# Antibody variants against TsaE

The target is the tRNA threonylcarbamoyladenosine biosynthesis protein TsaE, from Bacteria candidate phyla.

Target sequence: MKILSKSSDETVRLGEKLGESLRGGEIIALYGDLGGGKTQLTKGLAKGLRIKDNIISPTFVIRRDYRGSALNLLHYDFYRFEVPDQELIESLEEGINPDNVTVIEWAERVEKYLPRDTIKITFHYVSENEREIEVKGVSF

Starting antibody Fv, numbered sequentially along each chain: VH: EVQLVESGGGLVQPGGSLRLSCAASGFTDPIKSYHWVRQAPGKGLEWVASILPVDDDPSYADSVKGRFTISADTSKNTAYLQMNSLRAEDTAVYYCARTRAHALDYWGQGTLVTVSS VL: DIQMTQSPSSLSASVGDRVTITCRASQSVVFWVAWYQQKPGKAPKLLIYSASNLQSGVPSRFSGSRSGTDFTLTISSLQPEDFATYYCQQTLSDPWTFGQGTKVEIK

Backbone model:
């Protein structure tokens, strides 16, 4: 499905609705240019999962973990990485289980490592405050 | 309580057609994808096709491309496999399965398809 | 297509034995390998997903591991109910290919 978002608040609300629909074990791959709303969607996602922590982009540390009451959020950002190493692959393997939701910013960098049933969200630039958000692999 | 029930199997001559159904019931989570896996008598498992219903996104093994069509009706929690131009090598038990955690975590009991003159 | 070469094709073991079944992928599948158990006349049952993760309700004597493109299913202490055929499957990319199967027989 395709959704026009006219503000960061709308992108956060979309993420919240998605987060409320998740059952655990999902991988959510985020695609699109810098400043496209990926971190805003992730903030919404955490809110929908009832995670109370502030979401901070993990660009420099690669992964941040957030504990929730029912589900945890594992947040990856591959903006600065070109070739995943063995440690990163082991991190993904460990984190993918029914207790966790895994969200990956800049998933283009790891596309070949992700299975077909990954939830895929692509951000397309429309204008300064508008993005077209394409969602595949889930209905909510 | 939780069930995937295959139906529509039977005896058919080469070149014939059959339509298999996979009816899902008792699942608390929406089924994100359906898979068909077949097993010829005395042989191993062979993946046949899958569909992600939310995207209407089918995929097929090369051995069935152009002859088989997978579809789903989410309002009925049912997947289908339309099998055309059937060959003797299509003889198998056909299982329906669903995906969770990127594996086939639940399977139906199977339905037998026999393609014979 | 990614080939999954499973070995051995069959084995015999006694109750209490450690059993190891291997599966080699023809190219990288990262860690996207599942293991299934199938008893005669029954549908397969998921044991292991993502190479090493135990499915809920599966006894802890079952474990999975990987080294590169080599994947291993281990039964640490074989029980009489483990008499079955075991299959590996890659779940990275279509088609989701299976190994040929390993029949485990109890002596």
């Amino acid at each position: 499905m395709k959704i026009l978002s006219k503000s960061s608040d709308e992108t956060v609300r979309l993420g919240e609705k998605l987060g409320e629909s998740l059952r655990g074990g999902e991988i959510i791959a985020l695609y699109g240019d810098l400043g496209g709303g990926k971190t805003q969607l992730t903030k919404g996602l955490a809110k929908g999962l009832r995670i109370k922590d502030n979401i901070i982009s993990p660009t420099f540390v690669i992964r941040r973990d957030y504990r929730g009451s029912a589900l945890n959020l594992l947040h990856y950002d591959f903006y600065r990485f070109e070739v995943p190493d063995q440690e990163l692959i082991e991190s993904l393997e460990e984190g993918i289980n029914p207790d966790n939701v895994t969200v990956i910013e800049w998933a283009e960098r790891v596309e070949k490592y992700l299975p077909r049933d990954t939830i895929k969200i692509t951000f397309h630039y429309v204008s300064e405050n508008e993005r077209e958000i394409e969602v595949k692999g889930v209905s909510f | 309580e939780v069930q995937l029930v295959e139906s529509g199997g039977g005896l058919v001559q080469p070149g014939g057609s059959l339509r298999l159904s996979c009816a899902a019931s008792g699942f608390t989570d929406p089924i994100k994808s359906y898979h068909w896996v077949r097993q010829a008598p005395g042989k191993g498992l062979e993946w046949v096709a899958s569909i992600l219903p939310v995207d209407d996104d089918p995929s097929y093994a090369d051995s069935v491309k152009g002859r088989f069509t997978i579809s789903a009706d989410t309002s009925k929690n049912t997947a289908y496999l339309q099998m055309n131009s059937l060959r003797a090598e299509d003889t198998a038990v056909y299982y329906c399965a669903r995906t969770r955690a990127h594996a086939l975590d639940y399977w139906g009991q199977g339905t037998l398809v026999t393609v014979s003159s | 297509d990614i080939q999954m070469t499973q070995s051995p094709s069959s084995l015999s073991a006694s109750v209490g034995d450690r059993v190891t079944i291997t599966c080699r992928a023809s190219q990288s599948v990262v860690f996207w390998v599942a293991w299934y158990q199938q008893k005669p006349g029954k549908a397969p049952k998921l044991l292991i997903y993502s190479a090493s993760n135990l499915q809920s309700g599966v006894p802890s004597r079952f474990s999975g591991s990987r080294s590169g493109t080599d994947f291993t299913l281990t039964i640490s202490s074989l029980q009489p109910e483990d008499f079955a055929t075991y299959y590996c499957q890659q779940t990275l990319s279509d088609p989701w290919t299976f190994g040929q199967g390993t029949k485990v027989e109890i002596k």

Every structure and binding outcome here is computed rather than measured.

## Heavy Leu52 to Ile, light Ser93 to Glu

True or false: this variant binds less well than the starting sequence. False; it is predicted to bind better, and becomes the parent sequence.

In CDR-H2, heavy Leu52 only grazes target Arg116 and Asp117, whereas Ile packs against both, perhaps because it branches closer to the backbone. Light position 93 makes no lasting contact either way. The contacts point to Ile52, though neither change is tested alone.

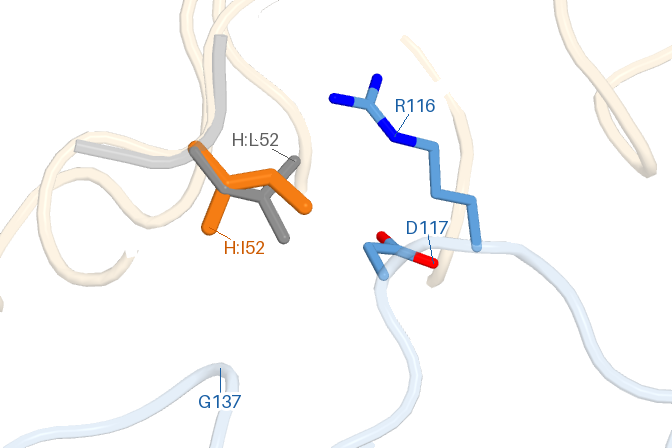
Heavy Leu52 to Ile beside target Arg116, Asp117 and Gly137, with the old side chain gray, the new one orange and target residues blue. In every panel, a dashed line is a polar contact in that particular model; the text counts only contacts that most of the models share.

## Heavy Thr28 to Lys, light Asp94 to Ser

Does this variant hold the target as well as before? Yes, about as well in the prediction, and the parent sequence stays.

Heavy position 28 loses a faint touch on target Arg23. Light Ser94, short and uncharged, gives up Asp's salt bridge and packing with target Arg116, suggesting that this charge pair is dispensable.

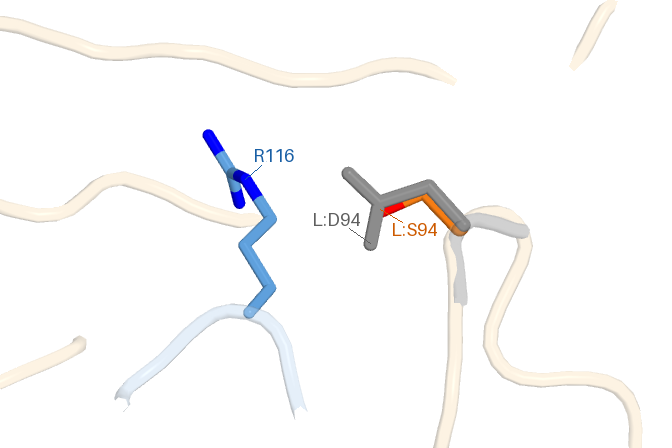
Light Asp94 to Ser beside target Arg116.

## Heavy Lys32 to Val, heavy His102 to Tyr

Good idea or bad idea for binding? Good idea: predicted affinity rises, and both changes carry forward.

In CDR-H3, heavy His102 packs against target Ile27 and Pro115 and hydrogen-bonds to Asp117. Tyr keeps that packing, extends it to Asp117 and Thr118, and hydrogen-bonds to the Ile27 backbone instead. The larger ring plausibly fills this site better. Heavy position 32 makes only marginal contact as Lys or Val.

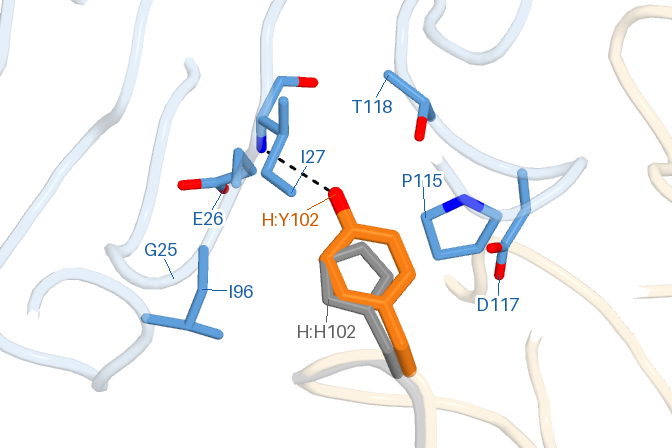
Heavy His102 to Tyr among target Ile27, Pro115, Asp117 and Thr118.

## Heavy Ala101 to Leu, light Asn53 to Lys

Are these changes a help, a hindrance or neither? A predicted help, and this variant becomes the parent sequence.

Heavy Ala101 has no stable contact, while the longer Leu reaches target Gly25, Asn97 and Pro98. Light Asn53 only brushes the target, but Lys hydrogen-bonds to the backbone of target Glu93, Glu94 and Ile96, at a helix end where carbonyls suit a positive charge. Either change could explain the gain, which comes despite heavy Ile52 losing its packing.

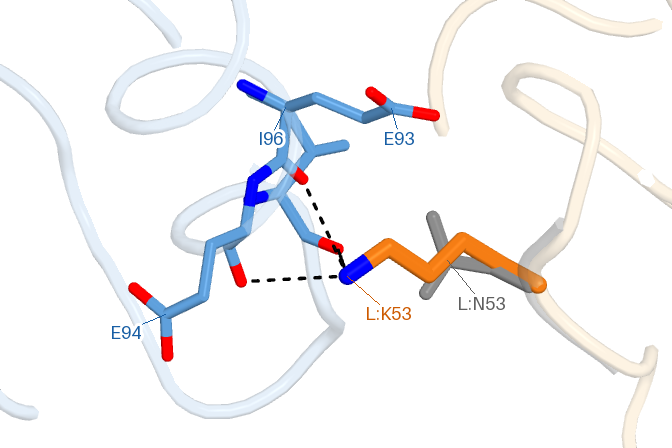
Light Asn53 to Lys beside target Glu93, Glu94 and Ile96.

## Heavy Thr28 to Phe, heavy Ser50 to Phe

Does this variant bind more or less avidly? Apparently neither; predicted binding holds, and the parent sequence stays.

Heavy Phe28, like Thr, only skims target Arg23. Heavy Phe50 packs against target Arg116 and Asp117, where Ser has little contact, but hydrogen bonds to them from heavy Asp57 and Ser33 disappear. The gains and losses may cancel.

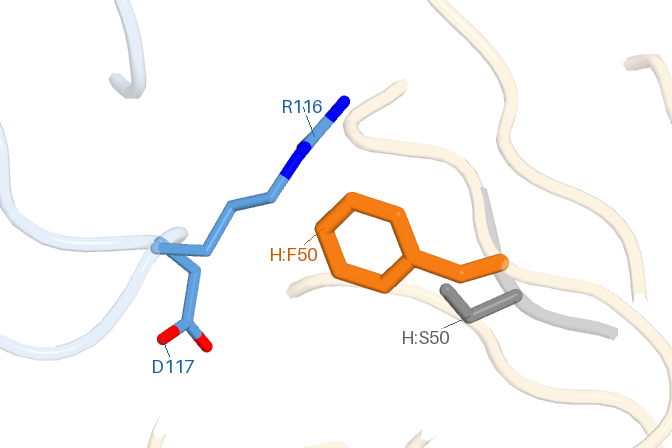
Heavy Ser50 to Phe beside target Arg116 and Asp117.

## Heavy Tyr102 to Phe, light Leu92 to Ser

Do these changes do anything to binding? Not really, by prediction, so neither is kept.

Without a hydroxyl, heavy Phe102 loses the hydrogen bond to target Ile27 but still packs against Ile27, Pro115 and Asp117. The ring appears to matter more than the bond. Light position 92 remains peripheral, near target Pro115.

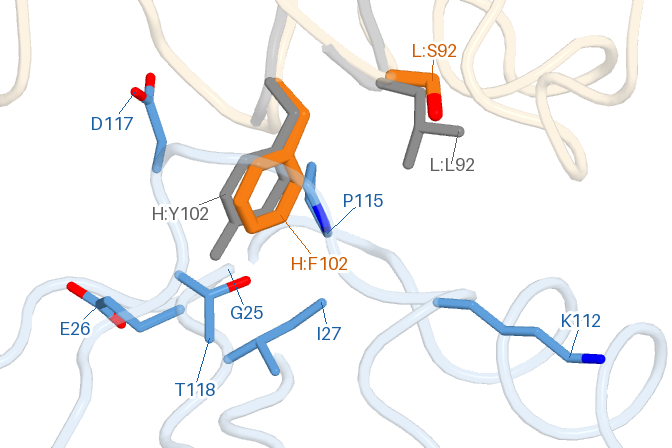
Heavy Tyr102 to Phe and light Leu92 to Ser, with target Ile27, Lys112, Pro115 and Asp117.

## Heavy Ile52 to Thr, light Tyr49 to Phe

True or false: this variant binds less well than the parent sequence. False; it is predicted to bind about as well, and the parent stays.

Heavy Ile52 now only grazes target Arg116, Asp117 and Gly137, as does Thr. Light framework position 49 stays loosely against target Ile96 and Pro98. Heavy Asp57 loses its salt bridge to target Arg116 without evident cost.

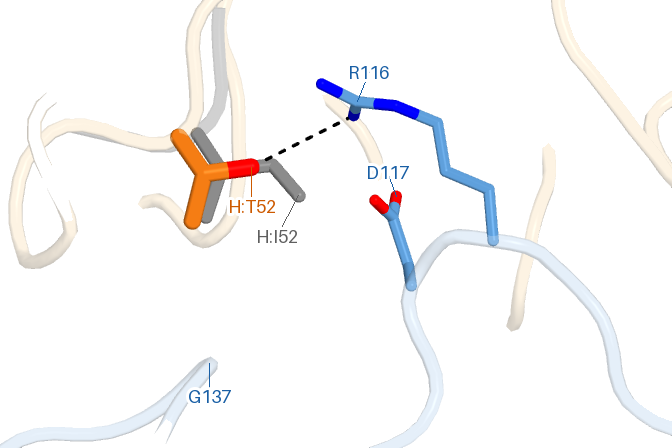
Heavy Ile52 to Thr near target Arg116, Asp117 and Gly137.

## Heavy Pro58 to Tyr, light Asp94 to Gln

Does this variant keep its hold on the target? Yes, the modelled hold is similar, and the parent sequence stays.

Light Gln94 retains packing with target Arg116 and replaces the salt bridge with a hydrogen bond, so a neutral polar group seems sufficient. Heavy Tyr58, despite its size, touches that arginine as lightly as Pro does.

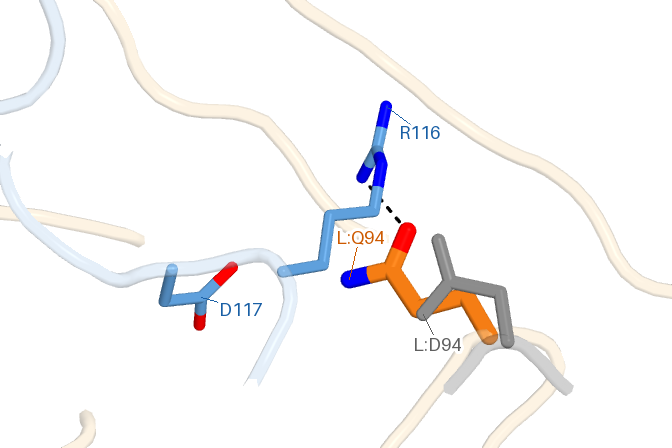
Light Asp94 to Gln beside target Arg116 and Asp117.

## Heavy Val32 to Pro, heavy Tyr102 to Phe

Is this pair a good or bad idea? Neither, really: computed binding holds steady, and neither change is kept.

Heavy Pro32, like Val, has minimal contact with target Asp117. Heavy Phe102 again preserves the ring's packing without the hydrogen bond.

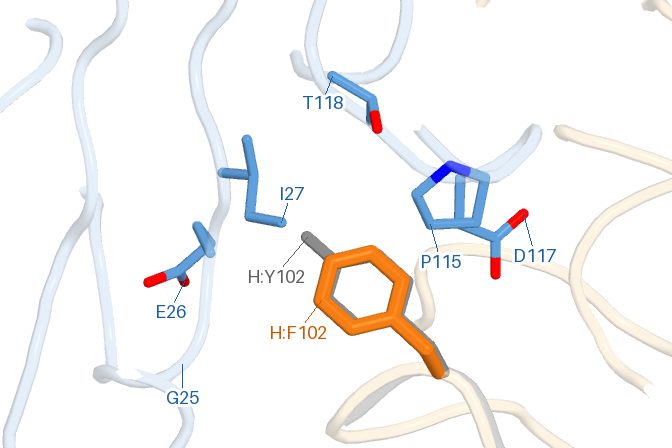
Heavy Tyr102 to Phe among target Ile27, Pro115 and Asp117.

## Heavy Pro58 to Trp, heavy Tyr102 to Trp

What is the verdict: help, hindrance or neither? Neither, in the prediction, so the parent sequence stays.

Heavy Trp102 packs against target Glu26, Ile27 and Pro115, and trades Tyr's hydrogen bond to Ile27 for one to Asp117. The site appears to accept a larger ring without rewarding it. Heavy position 58 still only skirts target Arg116.

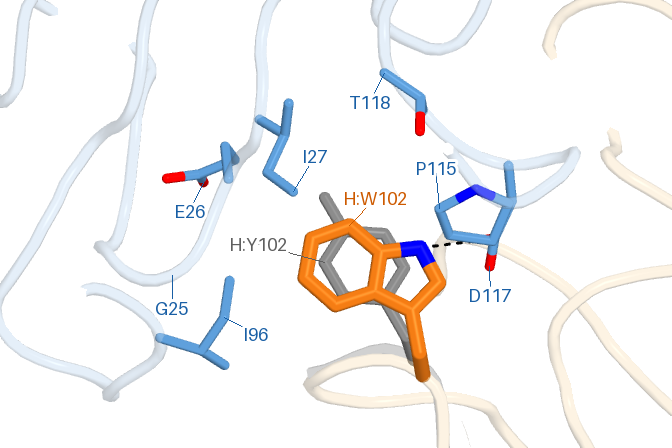
Heavy Tyr102 to Trp among target Glu26, Ile27, Pro115 and Asp117.

## Heavy Asp55 to Trp, light Tyr49 to Leu

Is binding more or less avid after these changes? Less avid, the prediction suggests, and both are dropped.

Heavy Asp55 packs against target Lys136 and hydrogen-bonds to the Gly137 backbone. Trp packs against both but loses the bond. Light Leu49 gives up Tyr's faint contact with target Ile96 to Pro98, and heavy Leu101 loses its packing on target Asn97. Either the missing bond or the missing ring could be responsible.

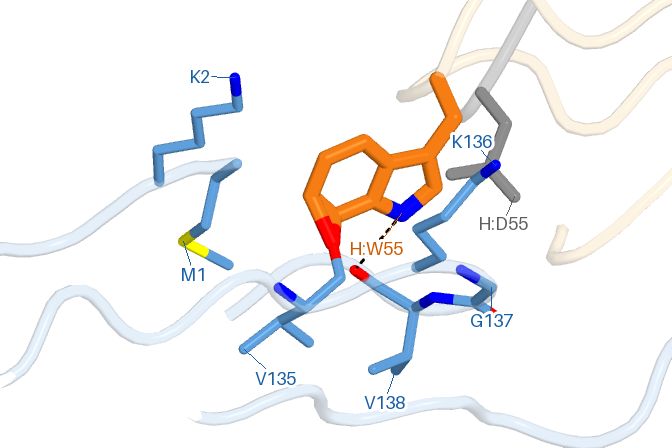
Heavy Asp55 to Trp beside target Lys136, Gly137 and Val138.

## Heavy Val32 to Lys, heavy Tyr102 to Phe

Does this pair affect binding at all? It is predicted to be neutral, and is not kept.

Unlike Val, heavy Lys32 packs against target Asp117 and hydrogen-bonds to the Asp117 and Gly137 backbones. Heavy Phe102 packs as before, without Tyr's bond. Since restoring Lys costs nothing evident, the earlier gain probably owes more to replacing heavy His102.

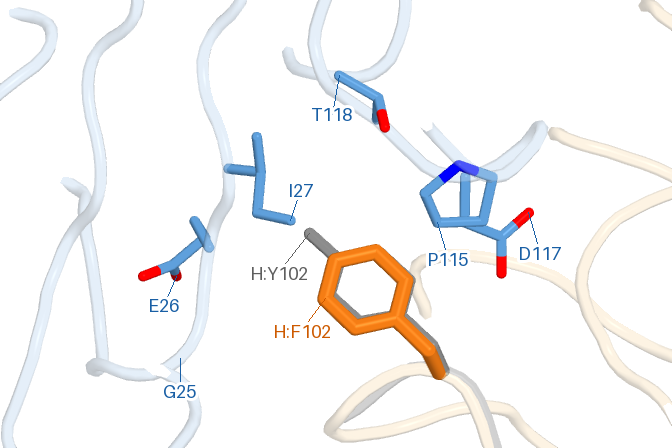
Heavy Tyr102 to Phe beside target Ile27, Pro115 and Asp117.

## Heavy Tyr102 to Phe, light Thr91 to Ala

True or false: these changes weaken binding. False; computed binding is about the same, and the parent sequence stays.

Light position 91 only brushes target Pro115 as Thr or Ala, so trimming it removes little. Heavy Phe102 once more keeps Tyr's packing.

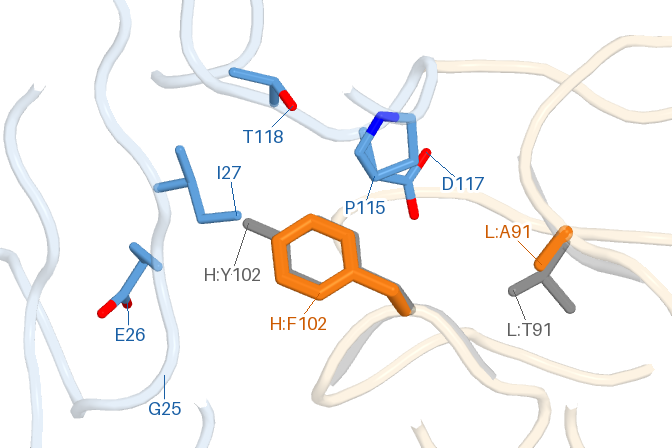
Heavy Tyr102 to Phe and light Thr91 to Ala, with target Ile27, Pro115 and Asp117.

## Heavy Val32 to Glu, light Tyr49 to His

Does this variant hold on as well as before? Yes, about as well in the model, and the parent sequence stays.

Heavy Glu32 exchanges a slight touch on target Asp117 for a position near the like-charged target Glu26. The contacts do not explain why this goes unpenalized. Light His49 retains a ring and a faint contact with target Ile96.

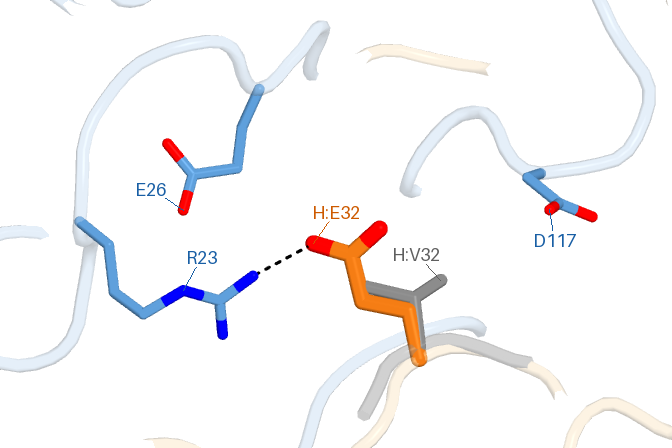
Heavy Val32 to Glu near target Arg23, Glu26 and Asp117.

## Heavy Ser33 to Lys, heavy Asp55 to Asn

Good idea or bad? Neither; predicted binding stays level, and both changes are set aside.

Heavy Lys33 replaces Ser's hydrogen bond to target Asp117 with packing and a salt bridge, but heavy Asp57 loses its bonds to target Arg116, perhaps offsetting this. Heavy Asn55 keeps Asp's contacts with target Lys136 and Gly137, suggesting that shape and hydrogen bonding matter more here than charge.

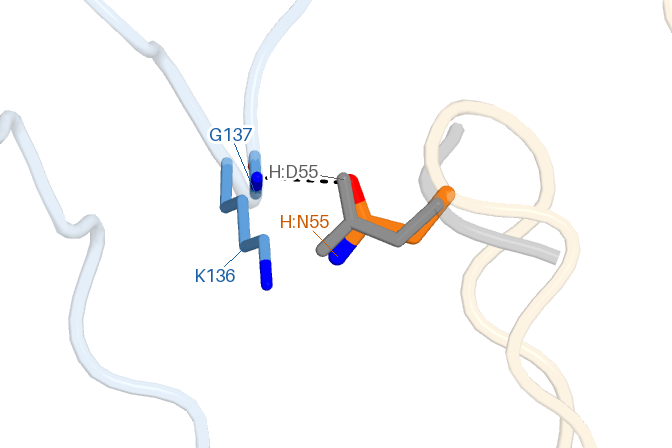
Heavy Asp55 to Asn beside target Lys136 and Gly137.

## Light Phe31 to Lys, light Ala51 to Lys

Would these changes help, hinder or do neither? They are predicted to hinder, and are dropped.

In CDR-L1, light Phe31 packs against target Ile89, Leu92, Glu93 and Ile96. Lys gains backbone hydrogen bonds to Glu93 and Ile96 but loses Ile89 and Leu92. Light Lys51, like Ala, makes only glancing contact, and light Lys53 loses its bond to target Glu93. Poorer cover of this hydrophobic patch is the likeliest cause, though the changes are not separated.

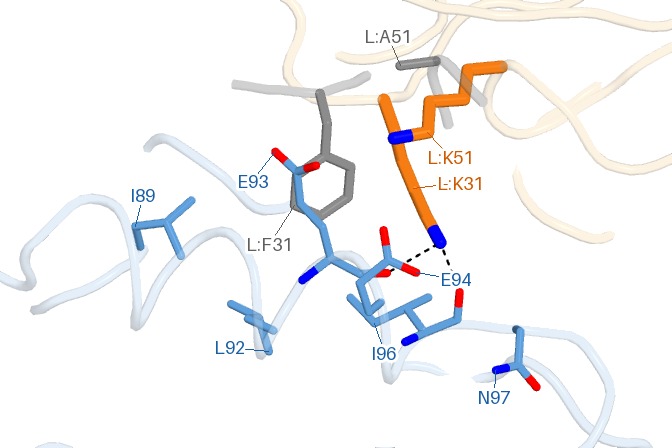
Light Phe31 to Lys and Ala51 to Lys beside target Ile89, Leu92, Glu93, Glu94 and Ile96.

## Heavy Leu101 to Ile, light Asp94 to Glu

Does this variant bind more or less avidly? Apparently neither; modelled binding is unchanged, and the parent sequence stays.

Heavy Ile101 keeps Leu's packing with target Gly25 and Pro98, losing Asn97. Light Glu94 preserves Asp's packing and salt bridge with target Arg116. Both changes conserve the side chain's chemistry.

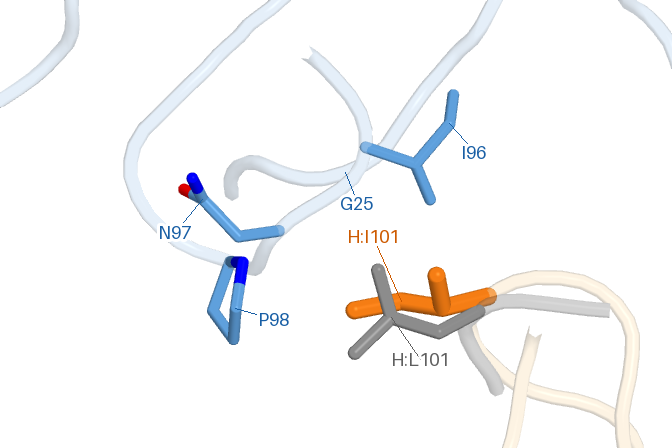
Heavy Leu101 to Ile near target Gly25, Asn97 and Pro98.

## What TsaE wants from a binder

The best design carries heavy Val32, Ile52, Leu101 and Tyr102 with light Lys53 and Glu93. It is predicted to bind far better than the start, with a confidently modelled interface.

Final sequence: VH: EVQLVESGGGLVQPGGSLRLSCAASGFTDPIVSYHWVRQAPGKGLEWVASIIPVDDDPSYADSVKGRFTISADTSKNTAYLQMNSLRAEDTAVYYCARTRLYALDYWGQGTLVTVSS VL: DIQMTQSPSSLSASVGDRVTITCRASQSVVFWVAWYQQKPGKAPKLLIYSASKLQSGVPSRFSGSRSGTDFTLTISSLQPEDFATYYCQQTLEDPWTFGQGTKVEIK

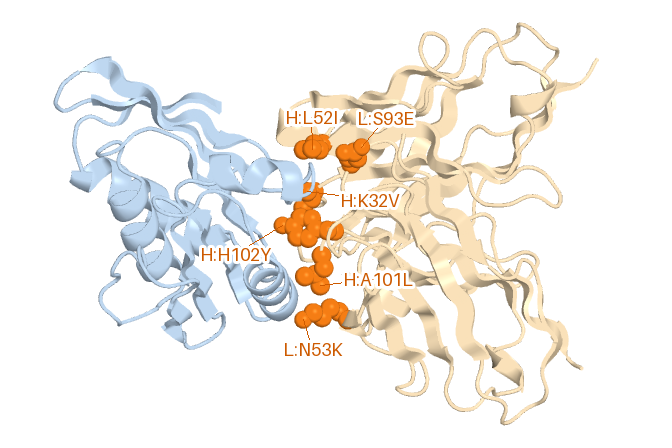
The final complex, with the target pale blue, the binder pale orange and side chains that differ from the start as orange spheres.

The predictions favor a large aromatic at heavy 102 against target Ile27 and Pro115, whether Tyr, Phe or Trp, and Leu or Ile at heavy 101 against target Gly25 and Pro98. They favor Phe at light 31 over the target's Ile89, Leu92 and Ile96 patch, with the unvaried light Trp32 packing alongside. Lys suits light 53, facing the target backbone at Glu93, Glu94 and Ile96, and Asp or Asn suits heavy 55, bonding to target Gly137.

Heavy 28, 32 and 58 and light 94 appear tolerant, and individual salt bridges to target Arg116 seem optional. Because changes come in pairs, the warnings apply to pairs: the predictions disfavor Lys at both light 31 and 51, and bulky Trp at heavy 55 combined with loss of the ring at light 49.